# Side-chain replacements in a minibinder against MC051L

The target was MC051L from Molluscum contagiosum virus.

Target sequence: MKESLSRPPSPWLFALLLFFSASFLHAGRDCPEPPAVSVNVMVVATCTGCGHHPMSILSWIVNGTHWPNQGPMRVHRTPNGTQLRRRAFFGGGDFHKNLTCRLLDGYGSSSQKFMLRNLW

Starting binder: MSELKKRMVDFLVKNTLPEMGSPSQAEDFRETLEKLSEKNVIKVFIDFVDEELDEAAGNSPVAQNPEFLKTAEELMKEIEKVQ

This is the structural model for those sequences.
């Protein structure tokens, strides 16, 4: 399958790859303990944690209950370990809610508490 | 609201709808995006597409949709024109 190799990527995709590579340096070397939260414009947050065990689960929680507006858990396997990521989505009604990103690994849990109001 | 911003909001709502707990939560998300500046919606849009296309994680189910890829590329080109 040779045809796909001859098409250059769009200049916009190059810009995205360069941006992503810079962000990758700090995220791709270590998985944070406890899970870390990164917020994009108060409508999206990404939780990143360690996938030390095959049964590890990263979840967004409100008052002990699964936060309904979250994406699938994503697994980033690297030579130095496994990083888990999961996004949560928010609306204006969520500004005052206390959210938790929780990592369960079969022997215990770790978490990072989060509230949009306290960050912005 | 600019046509570019409207298209990005529509794209974000459409492609996050399966991950929302209810139609009313999806509408609340849309309304919040509409209140953001175009510059901030661009930041949300770029981050969203980048994560969906992340090869290290395996592409998401929505990223396997040809219409997702076509629309994302078109909007990225429009973003270049305003930056």
């Amino acid at each position: 399958m040779k045809e796909s190799l001859s098409r250059p990527p769009s200049p916009w995709l190059f810009a995205l790859l360069l941006f992503f590579s810079a962000s990758f340096l700090h995220a791709g070397r270590d998985c944070p303990e406890p899970p870390a939260v990164s917020v994009n414009v108060m409508v999206v947050a990404t939780c990143t944690g360690c996938g030390h065990h095959p049964m590890s689960i990263l979840s967004w929680i409100v008052n002990g209950t699964h936060w309904p507006n979250q994406g699938p858990m994503r697994v980033h396997r690297t030579p130095n370990g496994t990083q888990l990521r999961r996004r949560a989505f928010f609306g204006g009604g969520d500004f005052h809610k206390n959210l938790t990103c929780r990592l369960l690994d079969g022997y215990g849990s770790s978490s990072q508490k989060f509230m949009l109001r306290n960050l912005w | 609201m600019s046509e570019l911003k409207k298209r990005m909001v529509d794209f974000l709502v459409k492609n996050t709808l399966p991950e929302m707990g209810s139609p009313s939560q999806a509408e609340d998300f849309r309304e919040t995006l509409e209140k953001l500046s175009e510059k901030n919606v661009i930041k949300v849009f770029i981050d969203f597409v980048d994560e969906e296309l992340d090869e290290a994680a395996g592409n998401s189910p929505v990223a396997q949709n040809p219409e997702f890829l076509k629309t994302a590329e078109e909007l990225m080109k429009e973003i270049e024109k305003v930056q």

All structures and binding changes described here were predicted by computation, not observed in experiments.

## D47E

The starting binder was the first template, the best design so far. Its Asp47, in helix 3, rested against target Asn40. D47E was predicted to make the binder less potent than the template. The mutant could not be placed reliably, so the cost of the extra methylene went unexplained.

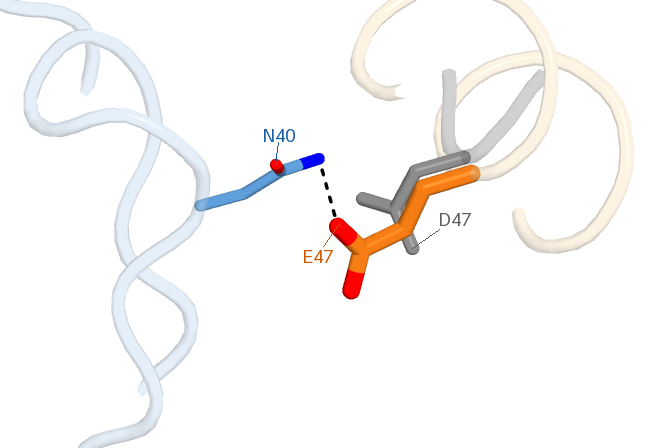
D47E beside target Asn40, with the old side chain gray, the new one orange and target residues blue. Throughout, dashed lines are the polar contacts of just the one model drawn; the description keeps to bonds found in a majority of the models.

## L36F

Binder Leu36, in a loop, lay against target Val41 and Val43. The computed call on L36F was far worse binding. No dependable complex emerged, but an aromatic ring may have been too bulky for these valines.

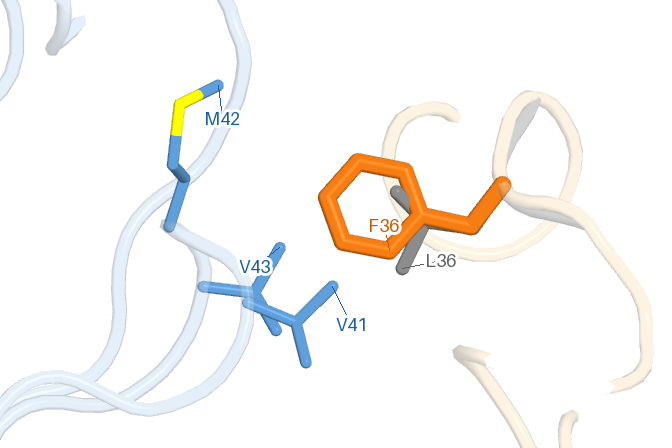
L36F near target Val41, Met42 and Val43, with the mutant laid onto the template's pose.

## L36I

Isoleucine next replaced the same valine-facing leucine. With L36I, predicted binding was poorer. The new contacts were uncertain; since the two residues are isomers, shape probably mattered as well as hydrophobicity.

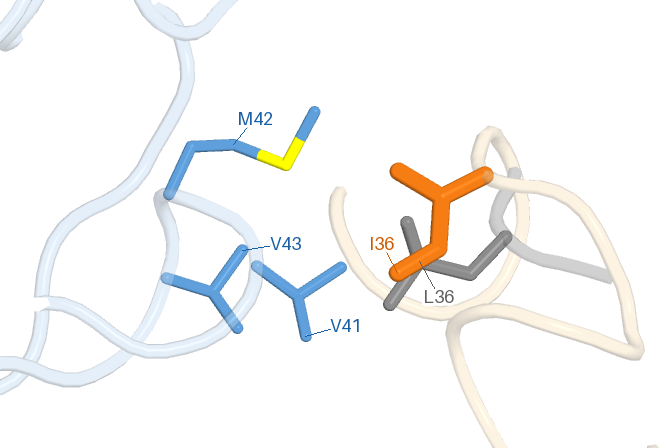
L36I with target Val41, Met42 and Val43.

## F29N

Phe29, in binder helix 2, touched target Val43 and Phe89. F29N was expected to lower potency relative to the template. The binding geometry was unresolved, but a small polar amide would plausibly cover this hydrophobic patch poorly.

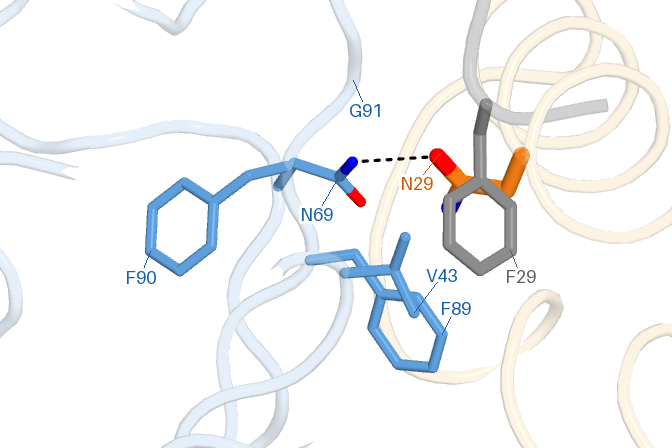
F29N with target residues including Val43 and Phe89.

## L36Q

L36Q put an amide where binder Leu36 had met target Val41 and Val43. The prediction was worse binding. No reliable arrangement was found, though the three replacements together suggested a preference for both leucine's shape and its nonpolar character.

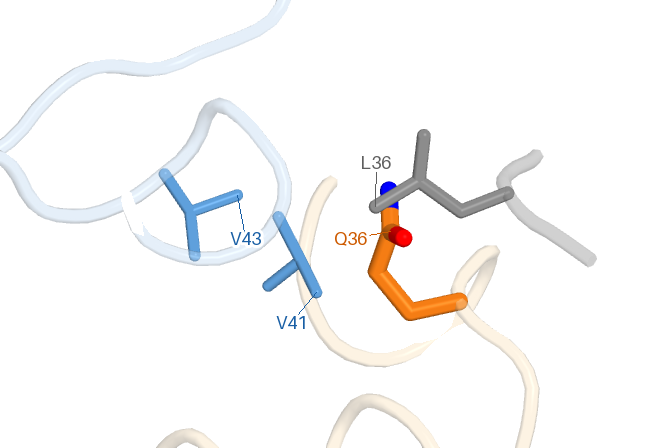
L36Q beside target Val41 and Val43.

## E51Y/E52W

In binder helix 3, Glu51 formed a salt bridge with target Arg85, leaned on Arg87 and made a backbone hydrogen bond to Arg74. Binder Glu52 paired with target Arg74 and Arg87. When E51Y/E52W was made, modelled binding weakened. The mutant's placement was doubtful. Removing two acids from an arginine cluster may have been costly, but neither replacement could be blamed alone.

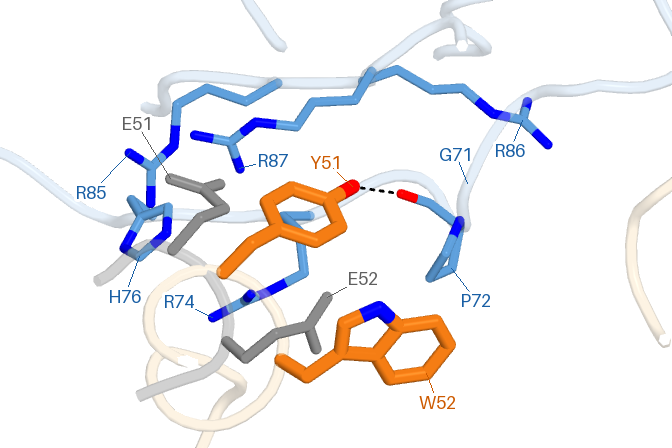
E51Y/E52W with target residues including Arg74, Arg85 and Arg87.

## F48G

Phe48, in binder helix 3, lay against target Arg87. F48G was predicted to leave the binder less potent. No trustworthy complex resulted; glycine removed the ring and may also have loosened the helix.

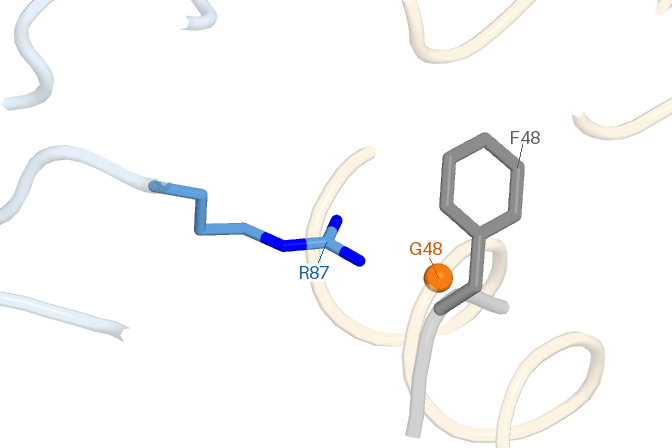
F48G beside target Arg87.

## S60A

Binder Ser60, in a loop, only grazed target Arg74. The computed call on S60A was essentially no difference, and the template was retained. Alanine held no steady contact. Binder Glu55 gained packing on target Arg74, while binder Glu51 lost its backbone bond there. The serine hydroxyl apparently contributed little.

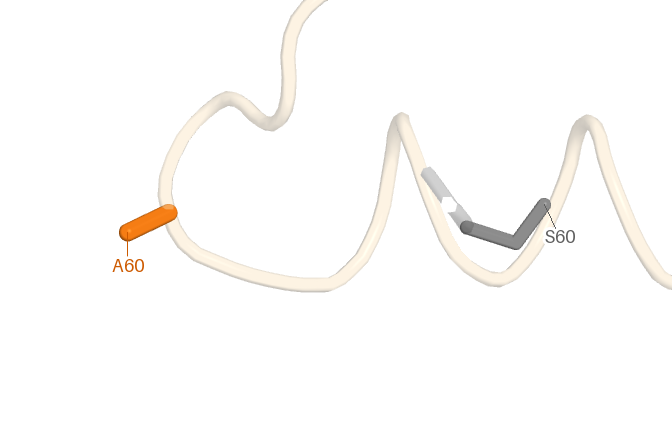
S60A, with the old binder laid onto the new pose and no target residue close enough to draw.

## E51A

E51A trimmed the binder glutamate that contacted target Arg74, Arg85 and Arg87. With this replacement, binding was expected to be poorer. The contacts could not be assigned, but a methyl group presumably replaced neither the salt bridge nor the packing.

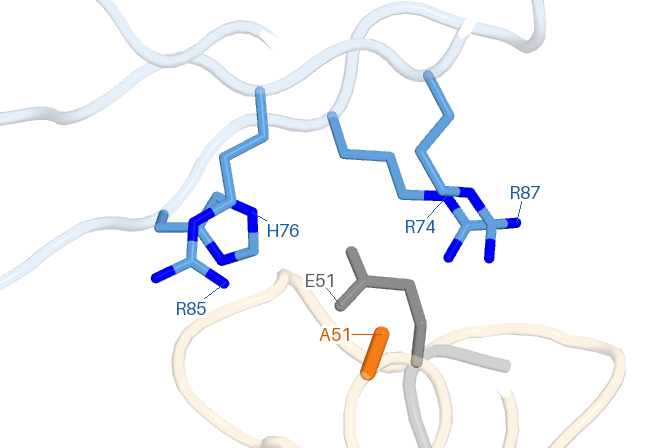
E51A with target Arg74, His76, Arg85 and Arg87.

## G21F/D54I

Two binder loop residues changed together. Gly21 had made a backbone hydrogen bond to target Asn69, and Asp54 had hydrogen-bonded to target His76 and paired with Arg85. G21F/D54I was predicted to render the binder far less potent. No convincing pose emerged. Lost glycine flexibility, lost charge pairing or both could have been responsible.

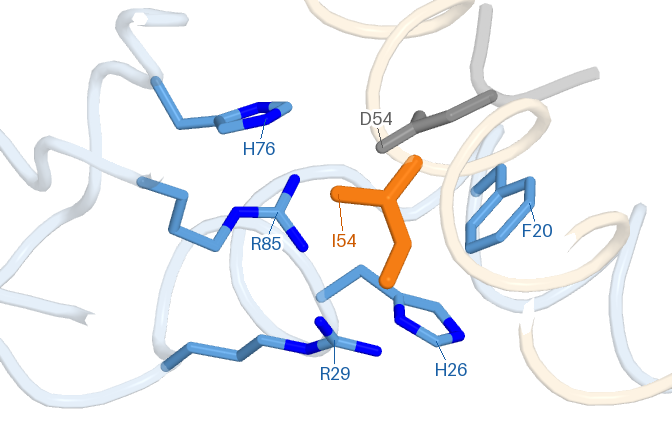
D54I with target residues including His76 and Arg85.

## D28E

Asp28, in binder helix 2, touched target Gly91 and hydrogen-bonded to the backbone of Gly92 and Gly93, close to the target's like-charged Asp94. The computed verdict on D28E was worse binding. The geometry was uncertain, but a longer side chain may have misplaced the carboxylate while keeping the repulsion.

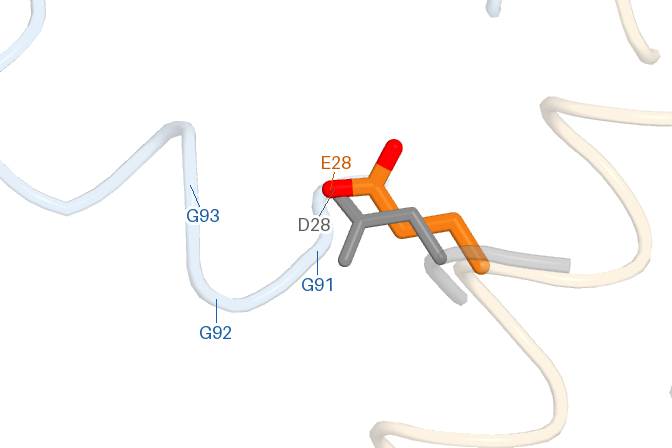
D28E beside target Gly91, Gly92 and Gly93.

## E19S/L33V

The template was still the starting binder. Its Glu19, in helix 1, contacted target Gly71, Pro72 and Phe89, while its Leu33, in helix 2, brushed target Val43. With E19S/L33V, predicted binding improved, and this mutant became the template.

Binder Ser19 kept contact with target Phe89 and formed a backbone-to-backbone hydrogen bond with target Gln70; binder Val33 still only brushed target Val43. The smaller serine may have let the backbones approach, although neither replacement was tested alone.

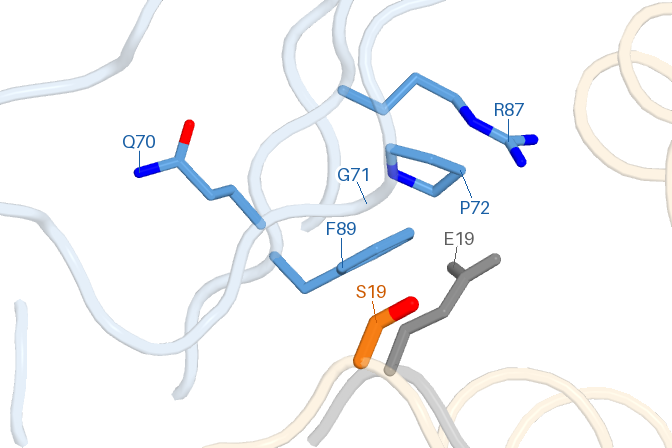
E19S with target residues including Gln70, Pro72 and Phe89.

## E51W

Binder Glu51, originally salt-bridged to target Arg85 and in contact with Arg74 and Arg87, was changed to tryptophan. E51W was predicted to make the binder more potent and was carried forward.

Trp51 packed against target Thr46, Arg74, Arg85 and Arg87 and kept the backbone bond to Arg74. Target Arg87 gained a salt bridge with binder Asp47 but lost its contacts with binder Phe48 and Glu52, and binder Lys43 lost its backbone bond to target Asn40. The broad indole probably repaid the lost charge through packing and perhaps cation–π interactions, which alanine could not offer. The earlier tyrosine was no clean comparison, having come with E52W.

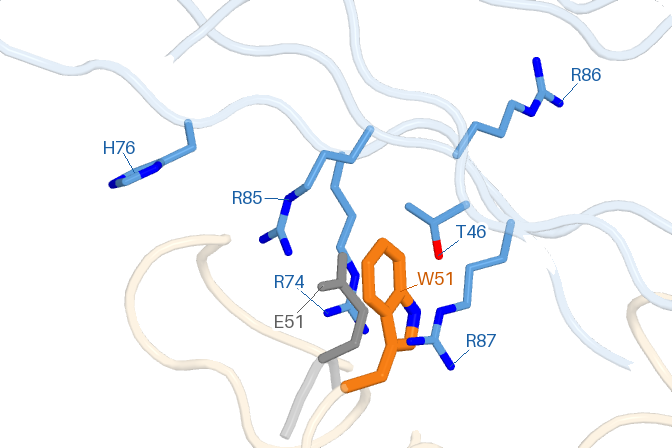
E51W with target residues including Thr46, Arg74, Arg85 and Arg87.

## V33E

Val33, in binder helix 2, made only glancing contact with target Val43. The computed call on V33E was far worse binding. Glutamate had no steady target partner, and binder Lys43 regained its backbone bond to target Asn40. These contacts did not explain the loss; a charge here may have disturbed the binder's own hydrophobic packing.

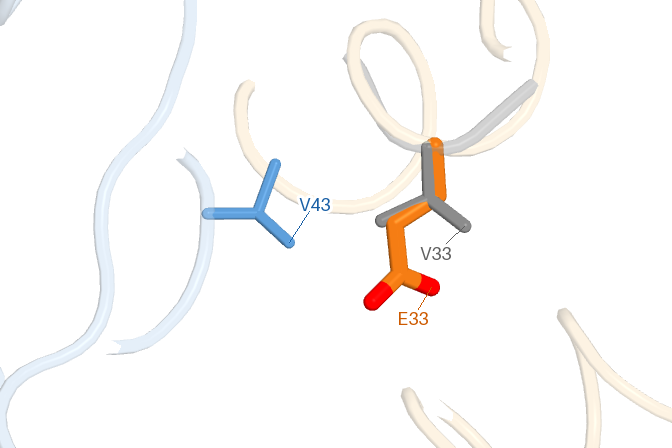
V33E near target Val43, with the old binder laid onto the new pose.

## G21M

Binder Gly21, whose backbone bonded to target Asn69, was now replaced alone. With G21M, modelled binding was much poorer. Methionine touched target Pro68, but the Asn69 bond vanished. Binder Ser19 lost its bond to target Gln70, and binder Met20 and Phe29 left target Phe89, although binder Ala56 gained a backbone bond to target His76. The loop probably needed a conformation favored by glycine, which would also fit G21F/D54I.

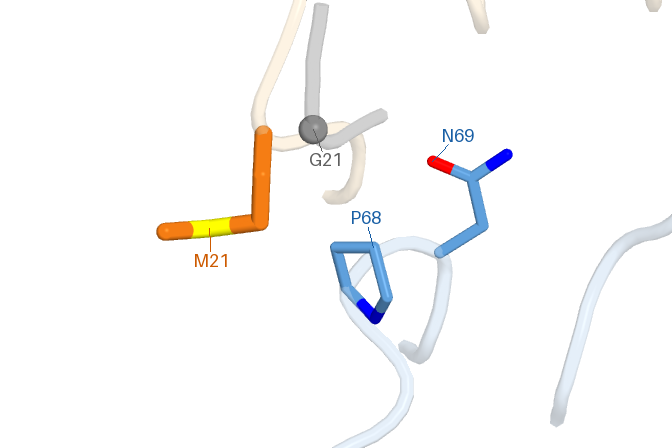
G21M beside target Pro68 and Asn69.

## W51Q

Binder Trp51 covered target Thr46, Arg74, Arg85 and Arg87. W51Q was expected to reduce potency sharply. Glutamine merely skimmed target Asn40 and Arg87. Binder Phe48 and Glu52 returned to target Arg87, while binder Asp47 lost that partner and binder Ala56 and Ala57 lost packing. Like alanine, glutamine offered neither a negative charge nor an aromatic face, a likely reason for the decline.

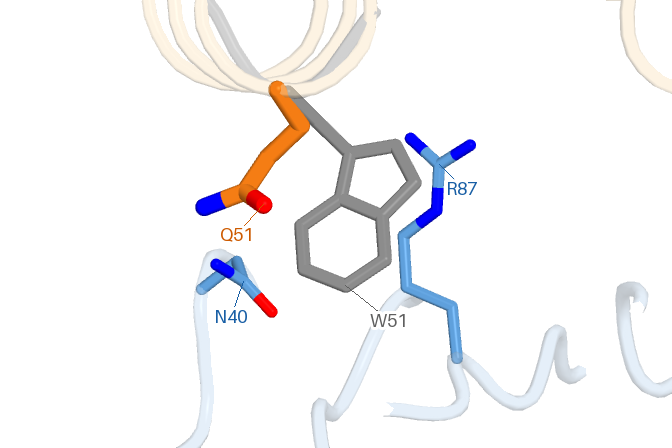
W51Q near target Asn40 and Arg87, with the old binder laid onto the new pose.

## F29I

F29I put an aliphatic side chain where binder Phe29 had met target Val43 and Phe89. The prediction was far worse binding. The mutant could not be positioned with confidence. Together with F29N, this suggested that the site needed the ring's reach or flatness, beyond simple hydrophobicity.

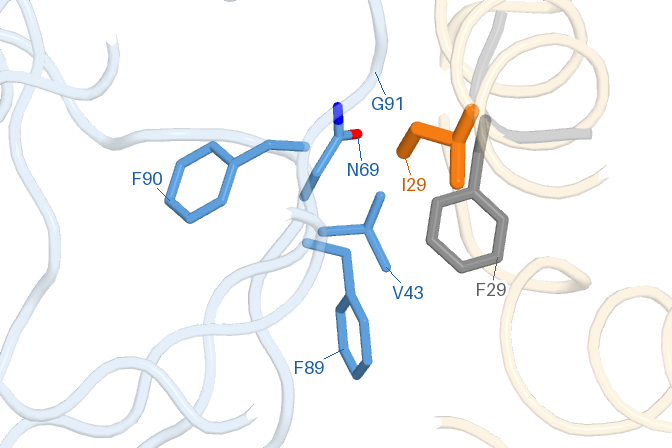
F29I near target Val43 and Phe89, with the mutant laid onto the template's pose.

## Q25D

Gln25, in binder helix 2, rested against target Asn69. With Q25D, predicted binding was better, and the replacement was kept. Aspartate preserved the packing and added a hydrogen bond to Asn69, while binder Ala56 gained a backbone bond to target His76. The shorter side chain probably placed its carboxylate well to accept a hydrogen bond.

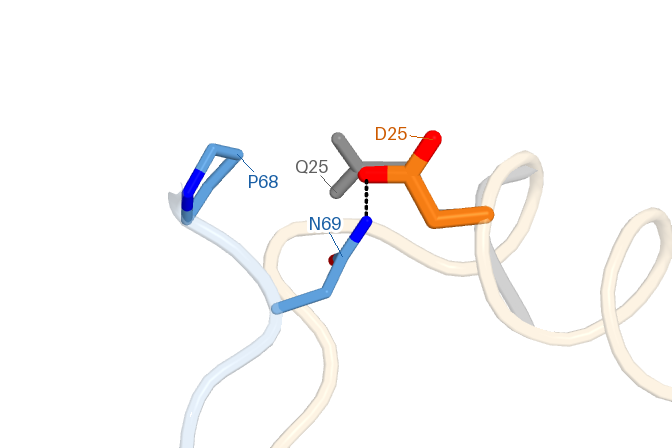
Q25D beside target Pro68 and Asn69, with the old binder laid onto the new pose.

## The final design and what the predictions favor

The best design carried E19S/Q25D/L33V/E51W. It was predicted to bind far better than the starting binder, with a confidently modelled interface.

Final binder: MSELKKRMVDFLVKNTLPSMGSPSDAEDFRETVEKLSEKNVIKVFIDFVDWELDEAAGNSPVAQNPEFLKTAEELMKEIEKVQ

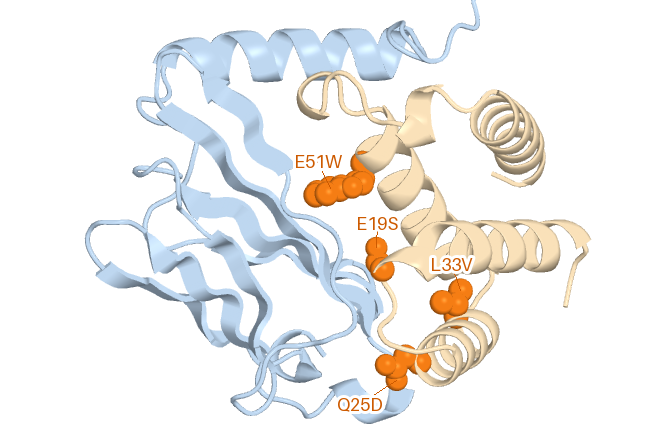
The final complex, with the target pale blue, the binder pale orange and side chains differing from the start as orange spheres.

On the hydrophobic surface formed by target Val41, Val43 and Phe89, the predictions favored closely fitting nonpolar side chains: an aromatic ring at binder position 29 and leucine at 36. Polar residues and differently shaped hydrophobic ones fared worse at both.

Near target Asn69 and Gln70, they favored glycine at binder position 21 and a short hydrogen-bond acceptor at 25. Serine at 19 was favored in combination with valine at 33.

At target Arg74, Arg85 and Arg87, they favored tryptophan at binder position 51. In the final complex, binder Phe48 again packed against this cluster, and binder Glu52 and Asp54 formed salt bridges with it, though neither acid was tested alone.

The binder changes to avoid, according to the predictions, were bulk at 21, lengthening the aspartates at 28 and 47, a negative charge at 33, glycine at 48, and neutral, nonaromatic side chains such as alanine or glutamine at 51.